Biochemist: The target is NifW, the nitrogenase-stabilizing/protective protein from Gammaproteobacteria, with this sequence: MEQALDYFEIGYESKFINEHRSQIVKRFNGNLILAKPDDWFAARRTLKNAYCKVQRSQFTKETRQACRGCTTCQRC

The starting antibody Fv, numbered sequentially along each chain, is: VH: QVQLVQSGAEVKKPGASVKVSCKASGYTFAFARTHWVRQAPGQGLEWMGWIYPVVDATNFAQIFQGRVTLTRDTSISTAYMDLNRLKSDDTAVYYCARRYDGKSSREPRGMDVWGAGTTVTVSS VL: DIQMTQSPSSLSASVGDRVTITCQASQDISDSLNWYQQQPGKAPKLLIYDASSLHTGVPSRFSGSGSGTDFTFTISSLQPEDIGTYYCQQSGGTYTFGGGTKLEIK

Structure prediction before any mutation:
Amino acid sequence: MEQALDYFEIGYESKFINEHRSQIVKRFNGNLILAKPDDWFAARRTLKNAYCKVQRSQFTKETRQACRGCTTCQRC
Amino acid sequence: QVQLVQSGAEVKKPGASVKVSCKASGYTFAFARTHWVRQAPGQGLEWMGWIYPVVDATNFAQIFQGRVTLTRDTSISTAYMDLNRLKSDDTAVYYCARRYDGKSSREPRGMDVWGAGTTVTVSS
Amino acid sequence: DIQMTQSPSSLSASVGDRVTITCQASQDISDSLNWYQQQPGKAPKLLIYDASSLHTGVPSRFSGSGSGTDFTFTISSLQPEDIGTYYCQQSGGTYTFGGGTKLEIK
């Protein structure tokens, strides 16, 4: 997993990976089956979307509300 | 230098399965797609599918869906093609081929390196 | 899957002749078309990718043109070593091959 993220130039946090590995791998596999990416850019987008989806699922209700009033988005 | 070495010829009976291997050398196997193409005697080339080893993504020609499985072992730079429920018309030479897949626009977008082929004969 | 119609199915020509092979896709594939040569008993060899880009080490007598659905492959001056079967291949969705053109020397 980390090798793929490094190859596709996707930023990640090692601690987050270690805490959520099974969720991230499950989303990678699901997204890969649907997208069937056939070039570097398509594969990067597919993996990035899966990683970011898990990241967003960990936001608390309070964190999401704090972001609601600002223009900066901590989104992948 | 860059080469794909395939497993040896196979003789199978109808209803059996076959597994063909394709070992890569001279390039980073994980970052290139490996395609499988077959050719029946006296016939043209028939694309079967590809595997993208770094992400374990696959795609198949519709006629092979449910019969072909593509896998890899990145630790030994080897791709595998499994074809089940063999019929006599599956008798063919089975090729693996590399398609380079990078972000540079200067890269060839075809199957630029091919294995020598693996003959699979299905007969009763 | 996208169907590729290649013609002619066989061709006989003399050394020095200009050879033309055509390929038609069942839908628009932009320039996502490759050309391969297969000599008897050998694996296919890439000649042209993306309709018109000459692969490294391929002689300049080989060329390709077209976009959309209609594609042409040309050998400007046939040589004895050009004998074999030529295939087009779309890469615009799947990787369907044309039926092939067997090229013989008179």
């Amino acid at each position: 997993m980390e090798q793929a993220l490094d190859y596709f130039e996707i930023g990640y946090e090692s601690k987050f990976i270690n805490e959520h590995r099974s969720q991230i791998v499950k989303r990678f596999n699901g997204n890969l089956i649907l997208a069937k990416p056939d070039d570097w850019f398509a594969a990067r987008r597919t993996l990035k979307n899966a990683y970011c989806k898990v990241q967003r699922s960990q936001f608390t209700k309070e964190t999401r509300q704090a972001c609601r009033g600002c223009t900066t988005c901590q989104r992948c | 230098q860059v080469q794909l070495v395939q497993s040896g010829a196979e003789v199978k009976k109808p209803g059996a399965s076959v597994k063909v291997s394709c070992k890569a050398s001279g390039y980073t196997f994980a970052f290139a797609r490996t395609h499988w193409v077959r050719q029946a005697p006296g016939q043209g080339l028939e694309w079967m599918g590809w595997i993208y080893p770094v992400v374990d993504a696959t795609n198949f020609a519709q006629i092979f869906q449910g019969r072909v499985t593509l896998t890899r072992d990145t630790s030994i730079s080897t791709a595998y093609m499994d074809l089940n429920r063999l019929k006599s018309d599956d008798t063919a030479v089975y090729y693996c081929a590399r398609r380079y897949d990078g972000k540079s626009s200067r890269e060839p977008r075809g199957m630029d390196v091919w294995g020598a082929g693996t003959t699979v004969t299905v007969s009763s | 899957d996208i169907q590729m119609t290649q013609s002619p199915s066989s061709l006989s020509a003399s050394v020095g002749d200009r050879v033309t092979i055509t390929c038609q896709a069942s839908q628009d594939i932009s320039d996502s078309l490759n050309w391969y040569q297969q000599q008897p008993g050998k694996a296919p060899k890439l000649l042209i990718y993306d309709a018109s880009s000459l692969h490294t080490g391929v002689p300049s007598r080989f060329s390709g043109s077209g976009s959309g659905t209609d594609f042409t492959f040309t050998i400007s001056s046939l040589q004895p070593e050009d004998i074999g079967t030529y295939y087009c291949q779309q890469s615009g969705g799947t990787y369907t091959f044309g039926g092939g053109t067997k090229l013989e020397i008179k």

Structural biologist: None of these binders has been made or assayed, so every structure and binding effect is a prediction.

Biochemist: What happens when VH asparagine 59 goes to glutamine?

Structural biologist: Predicted affinity falls. Asn59, in CDR-H2, only grazes target Lys36, and with glutamine the complex cannot be placed reliably. The extra methylene may fit poorly, but the contacts cannot confirm that. The starting design remains the parent, the design on which each variant is built and against which it is judged.

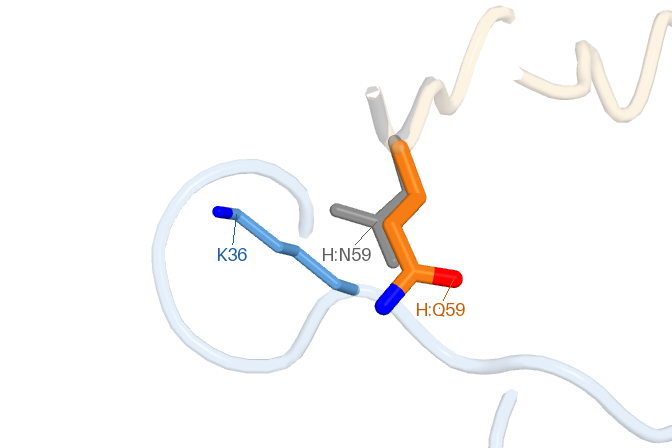
VH asparagine 59 to glutamine is overlaid on the parent's pose near target Lys36, with the old side chain gray, the new one orange and the target's residues blue. The close-ups each come from a single predicted structure, whose polar contacts are dashed; the description keeps to bonds found in a majority of the models.

Biochemist: And VH valine 55 to leucine?

Structural biologist: This variant is predicted to bind more tightly and becomes the parent. Both side chains reach from CDR-H2 to target Phe8, Leu32 and Leu47, but the larger leucine probably fills that hydrophobic patch more completely. Polar contacts shift too. VH Arg33 moves its hydrogen bond from the backbone of target Asp38 to that of Pro37, VH Arg99 bonds to the Asp38 backbone, and VH Trp50 trades packing against Asp38 for a hydrogen bond.

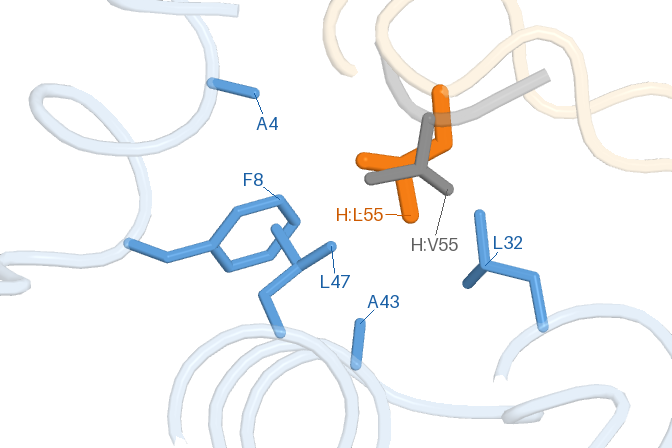
VH valine 55 to leucine is shown among target Ala4, Phe8, Leu32, Ala43 and Leu47.

Biochemist: What about VH serine 105 to proline together with VL glycine 93 to proline?

Structural biologist: Predicted affinity increases, and both mutations carry forward. The contacts don't explain it: VH position 105 makes no lasting contact either way, VL position 93 still just brushes target Asp38, and VH Lys103 loses its packing against target Glu9. Proline restricts the backbone, so it may steady CDR-H3 or CDR-L3, but neither mutation can be credited alone.

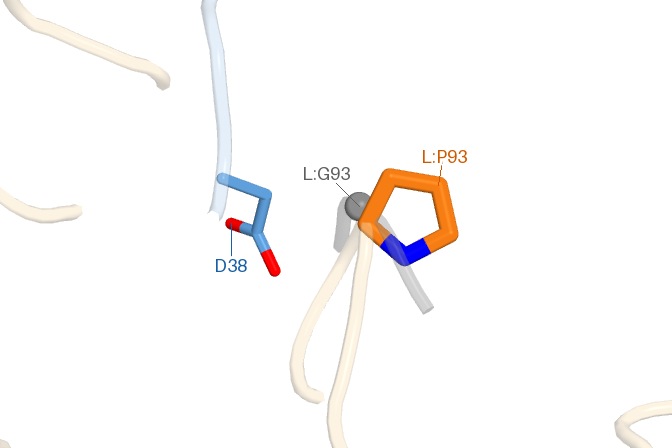
VL glycine 93 to proline is shown beside target Asp38.

Biochemist: How does VL tyrosine 95 to isoleucine fare?

Structural biologist: It is far inferior by the score. Tyr95, in CDR-L3, lies against target Asp38 and hydrogen-bonds to it. Isoleucine keeps no contact, and the antibody docks differently. The tyrosine's reach and hydroxyl probably help anchor that acidic loop.

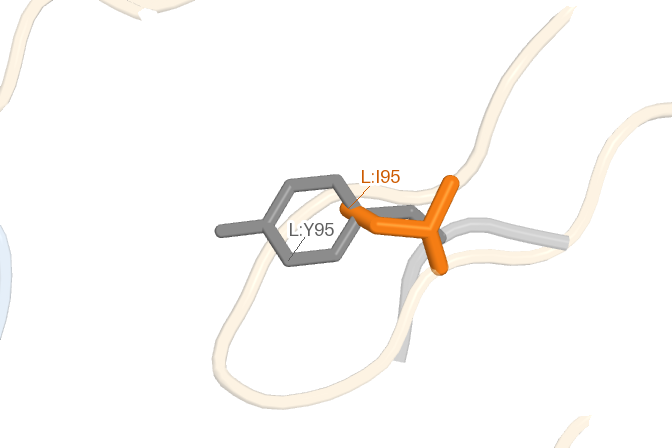
VL tyrosine 95 to isoleucine is shown with the parent overlaid on the variant's pose.

Biochemist: Suppose VL proline 93 goes to asparagine.

Structural biologist: Predicted affinity drops sharply. Only a faint touch on target Asp38 disappears, which seems too little to account for it. I infer that proline matters mainly for the shape of CDR-L3, and it stays.

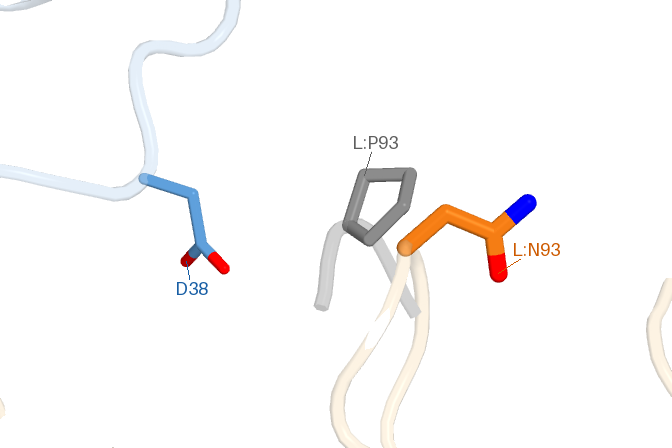
VL proline 93 to asparagine is shown near target Asp38.

Biochemist: And VL serine 91 to aspartate with VL proline 93 to phenylalanine?

Structural biologist: That pair is predicted to bind much more weakly. Position 91 still skims target Asp38, while Phe93 loses contact. The pose shifts, parting VH Trp50 and Asn59 from target Lys36, and VH Asp101 from target Asp39. A carboxylate beside Asp38 could repel it, and losing proline could loosen the loop, but the effects are not separated.

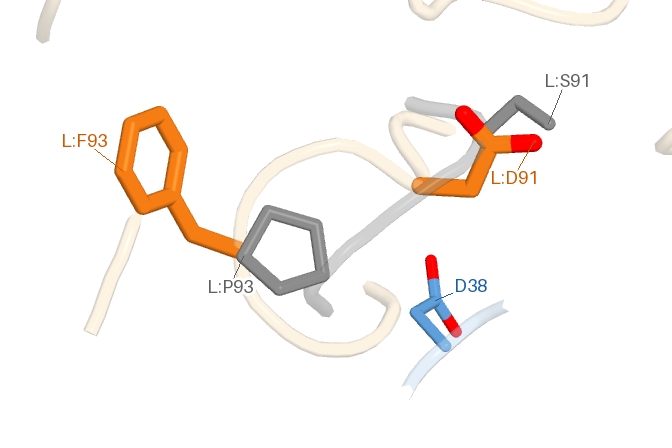
VL serine 91 to aspartate and proline 93 to phenylalanine are shown with target Asp38.

Biochemist: What does VH lysine 103 to threonine do?

Structural biologist: Predicted affinity decreases greatly. In this parent, Lys103 of CDR-H3 merely brushes target Phe41; threonine makes no stable contact, and the binding pose changes. That small loss explains little. In the starting design, though, the lysine forms a salt bridge with target Glu9 and rests against Trp40, so its charge and length may count.

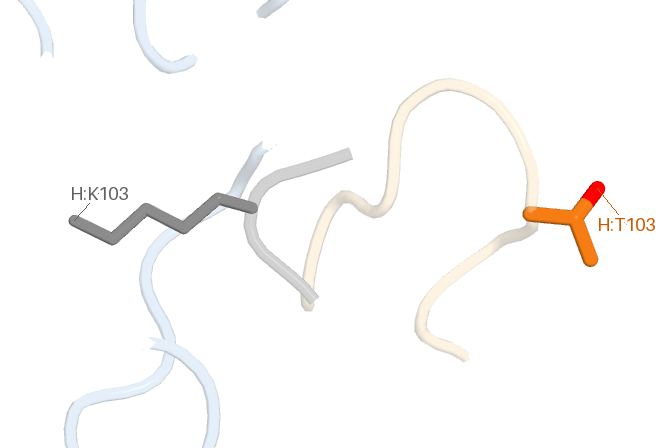
VH lysine 103 to threonine is shown with the parent overlaid on the variant's pose.

Biochemist: How does VH asparagine 59 to glutamine behave in the present parent?

Structural biologist: It is again inferior by the score. Asn59 now sits against target Lys36, whereas glutamine hardly reaches it. VH Trp50 also loses its packing with target Lys36 and Pro37 and its hydrogen bond to Asp38. The longer amide seems to disturb its neighbor's fit.

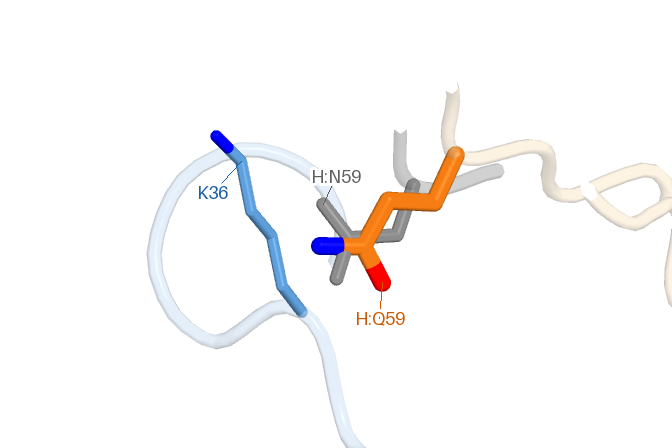
VH asparagine 59 to glutamine is shown beside target Lys36.

Biochemist: What about VH arginine 33 to glycine?

Structural biologist: The variant is predicted to bind far more weakly. Arg33, in CDR-H1, hydrogen-bonds to the backbone of target Pro37 and leans on Asp38. With glycine, no trustworthy pose emerges. A long, positive hydrogen-bond donor suits this acidic loop, and removing it probably takes away an anchor.

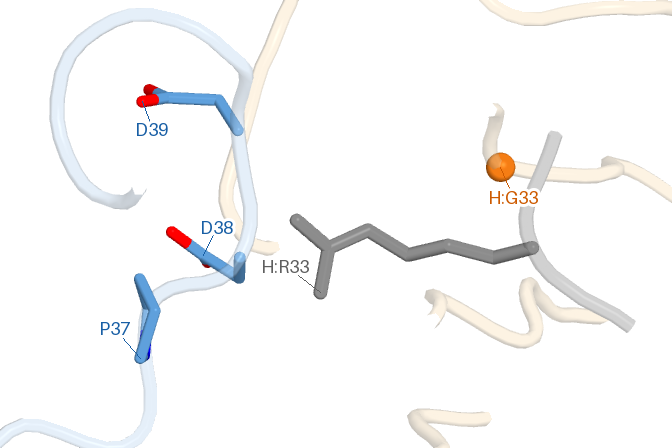
VH arginine 33 to glycine is shown with target Pro37, Asp38 and Asp39.

Biochemist: And VH asparagine 59 to arginine?

Structural biologist: Predicted affinity falls steeply. Packing with target Lys36 gives way to a salt bridge with Asp38, but in a different docking arrangement, so the new ion pair is no simple addition. Together with the glutamine results, this suggests that position 59 suits a short side chain.

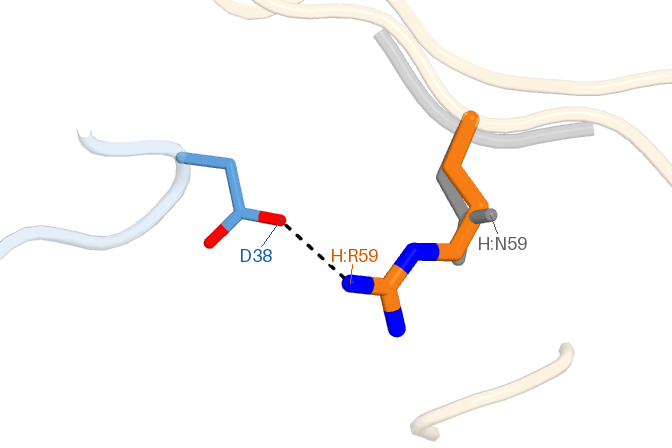
VH asparagine 59 to arginine is shown near target Asp38, with the parent overlaid on the variant's pose.

Biochemist: What comes of VH tyrosine 52 to tryptophan?

Structural biologist: Predicted affinity rises, making this the new parent. The tyrosine in CDR-H2 rests against target Phe8; tryptophan keeps that contact and adds Asp39 and Ala43, so its broader ring probably covers more surface. VH Val54 gains contact with target Gln3. VH Arg33 leaves the target's Pro37 backbone for a hydrogen bond to the Asp38 backbone and a salt bridge with its side chain, while VH Trp50 and Arg99 lose their hydrogen bonds to Asp38.

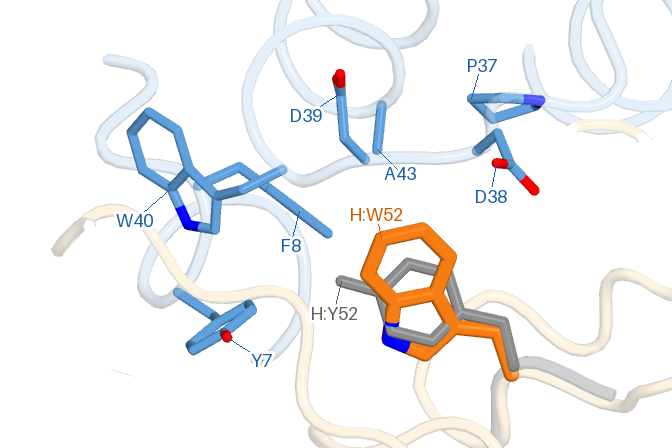
VH tyrosine 52 to tryptophan is shown with target residues including Phe8, Asp38, Asp39 and Ala43.

Biochemist: How about VH lysine 103 to aspartate with VL serine 91 to alanine?

Structural biologist: The pair is far inferior by the score. In this parent, Lys103 lies against target Glu9 and Trp40 and forms a salt bridge with Glu9; aspartate keeps none of that. VL position 91 swaps a glancing contact with target Asp38 for one with Trp40. The pose slips, and VH Val54 leaves target Phe8. Charge reversal near Glu9 is a plausible cause, though the alanine may contribute.

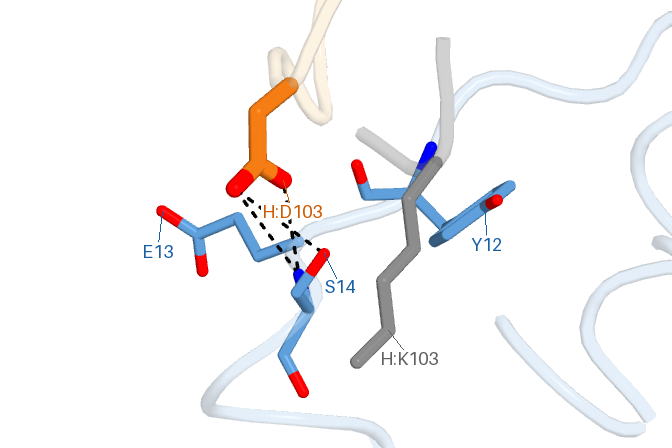
VH lysine 103 to aspartate is shown near target Tyr12, Glu13 and Ser14, with the parent overlaid on the variant's pose.

Biochemist: And VL glycine 92 to tyrosine?

Structural biologist: Predicted affinity decreases. Glycine scarcely meets target Asp38, while tyrosine presses against it, so the contacts alone don't explain the loss. CDR-L3 may need glycine's backbone freedom, or the ring may crowd the aspartate.

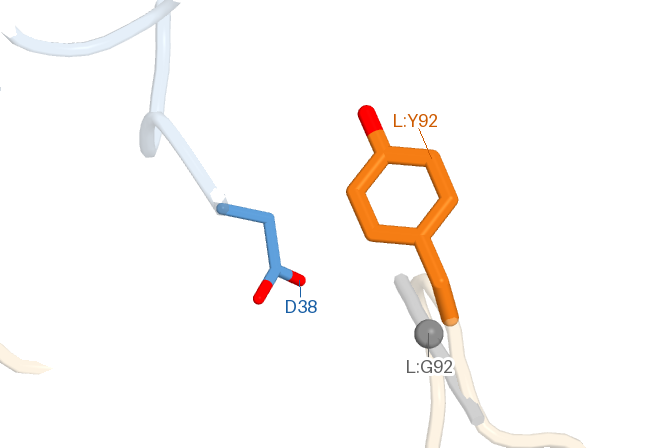
VL glycine 92 to tyrosine is shown beside target Asp38.

Biochemist: What happens with VH aspartate 101 to glycine plus VH arginine 109 to glutamate?

Structural biologist: This variant is predicted to bind more weakly. Asp101 lightly touches target Tyr7, Asp38, Asp39 and Trp40, whereas glycine makes a backbone hydrogen bond to Tyr7. Position 109 has no persistent contact either way. VH Trp50 gains a hydrogen bond to target Asp38, but VH Lys103 loses packing with target Glu9. Either mutation might unsettle CDR-H3.

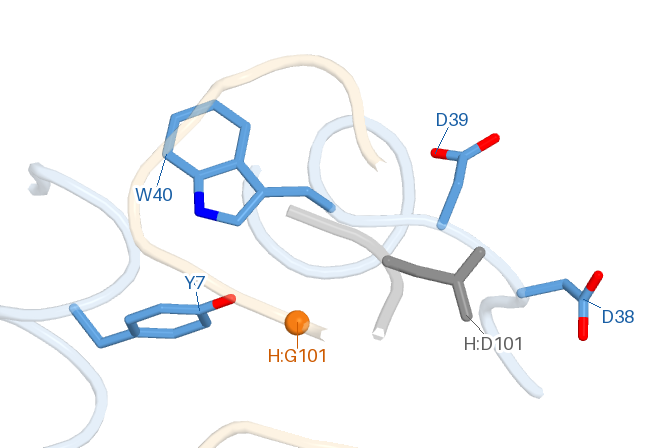
VH aspartate 101 to glycine is shown with target Tyr7, Asp38, Asp39 and Trp40.

Biochemist: And VL glycine 92 to arginine with VL tyrosine 95 to valine?

Structural biologist: Predicted affinity falls. Arg92 settles against target Asp38 and forms salt bridges with both Asp38 and Asp39, and the VH Asp101 backbone gains a hydrogen bond to target Tyr7. However, valine loses both of Tyr95's interactions with Asp38, and VH Arg33 loses its salt bridge there. The new arginine may compete with the old one, although neither mutation is isolated.

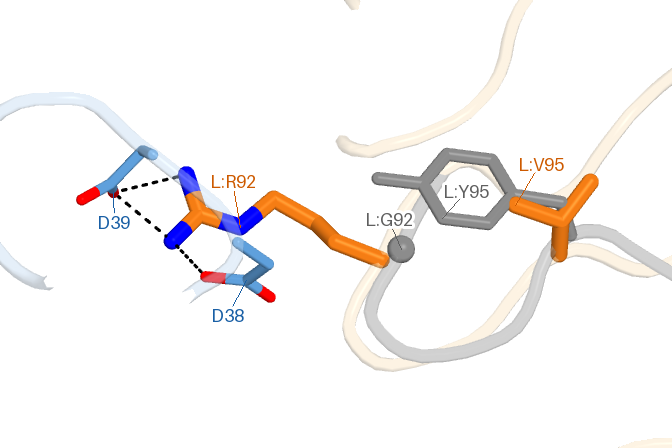
VL glycine 92 to arginine and tyrosine 95 to valine are shown with target Asp38 and Asp39.

Biochemist: What about VH lysine 103 to arginine with VL glycine 92 to tyrosine?

Structural biologist: It is predicted to bind much more weakly. Arginine retains the packing with target Glu9 and Trp40 and the Glu9 salt bridge, and Tyr92 again lies against target Asp38. The tyrosine alone costs less in the same parent, so arginine appears to add a penalty that the contacts don't reveal. Positive charge alone may not suffice.

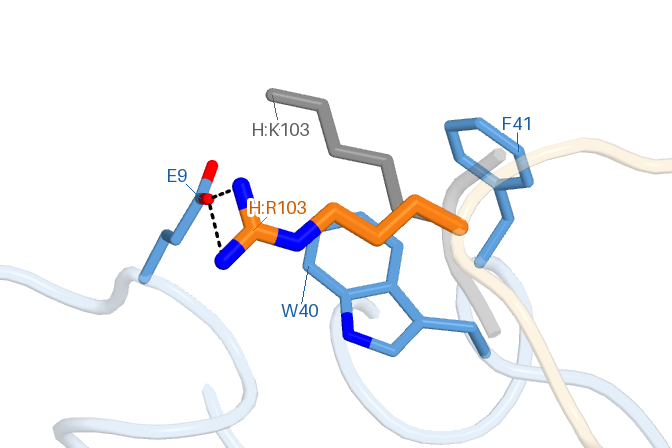
VH lysine 103 to arginine is shown with target Glu9, Trp40 and Phe41.

Biochemist: And VH glycine 102 to valine?

Structural biologist: It is inferior by the score, so the parent stands. Glycine grazes target Tyr7 and Trp40, and valine only Trp40. A branched side chain may strain this part of CDR-H3 while adding no useful packing.

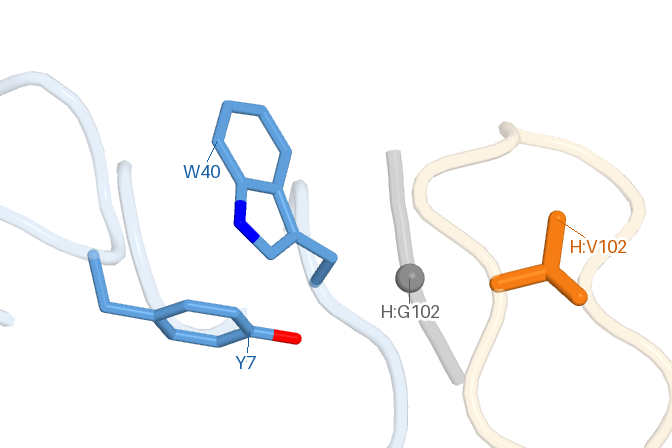
VH glycine 102 to valine is shown beside target Tyr7 and Trp40.

Biochemist: Which design comes out best overall?

Structural biologist: The one combining VH valine 55 to leucine, tyrosine 52 to tryptophan and serine 105 to proline with VL glycine 93 to proline. It is predicted to bind far more tightly than the starting design, with a confidently modelled interface. Its sequence is: VH: QVQLVQSGAEVKKPGASVKVSCKASGYTFAFARTHWVRQAPGQGLEWMGWIWPVLDATNFAQIFQGRVTLTRDTSISTAYMDLNRLKSDDTAVYYCARRYDGKSPREPRGMDVWGAGTTVTVSS VL: DIQMTQSPSSLSASVGDRVTITCQASQDISDSLNWYQQQPGKAPKLLIYDASSLHTGVPSRFSGSGSGTDFTFTISSLQPEDIGTYYCQQSGPTYTFGGGTKLEIK

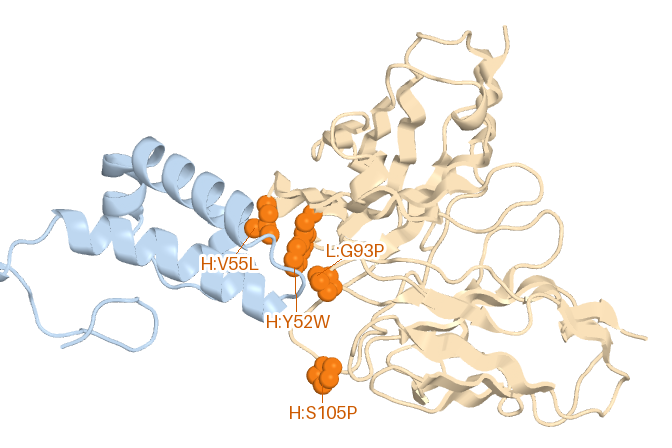
The whole final complex is shown with the target pale blue, the binder pale orange and the side chains that differ from the start as orange spheres.

Biochemist: So what does NifW want from a binder?

Structural biologist: On its helices, the predictions favor generous hydrophobic side chains: VH Trp52 against target Phe8 and Ala43, and VH Leu55 against Phe8, Leu32 and Leu47. VH Phe31 and Val54 extend that coverage over target Gln3, Ala4 and Tyr7, and VH Tyr100 hydrogen-bonds to Tyr7.

On its loops, they favor well-placed polar partners: VH Arg33 and VL Tyr95 for target Asp38, a short VH Asn59 beside target Lys36, and lysine specifically at VH 103 for target Glu9 and the nearby helical Trp40. They also favor keeping glycine at VH 102 and VL 92, proline at VL 93 and, less certainly, proline at VH 105.

They disfavor removing those anchors, lengthening VH 59 or replacing those glycines with bulk. Extra salt bridges to the target's Asp38 region bring no predicted gain in variants that disturb the existing contacts.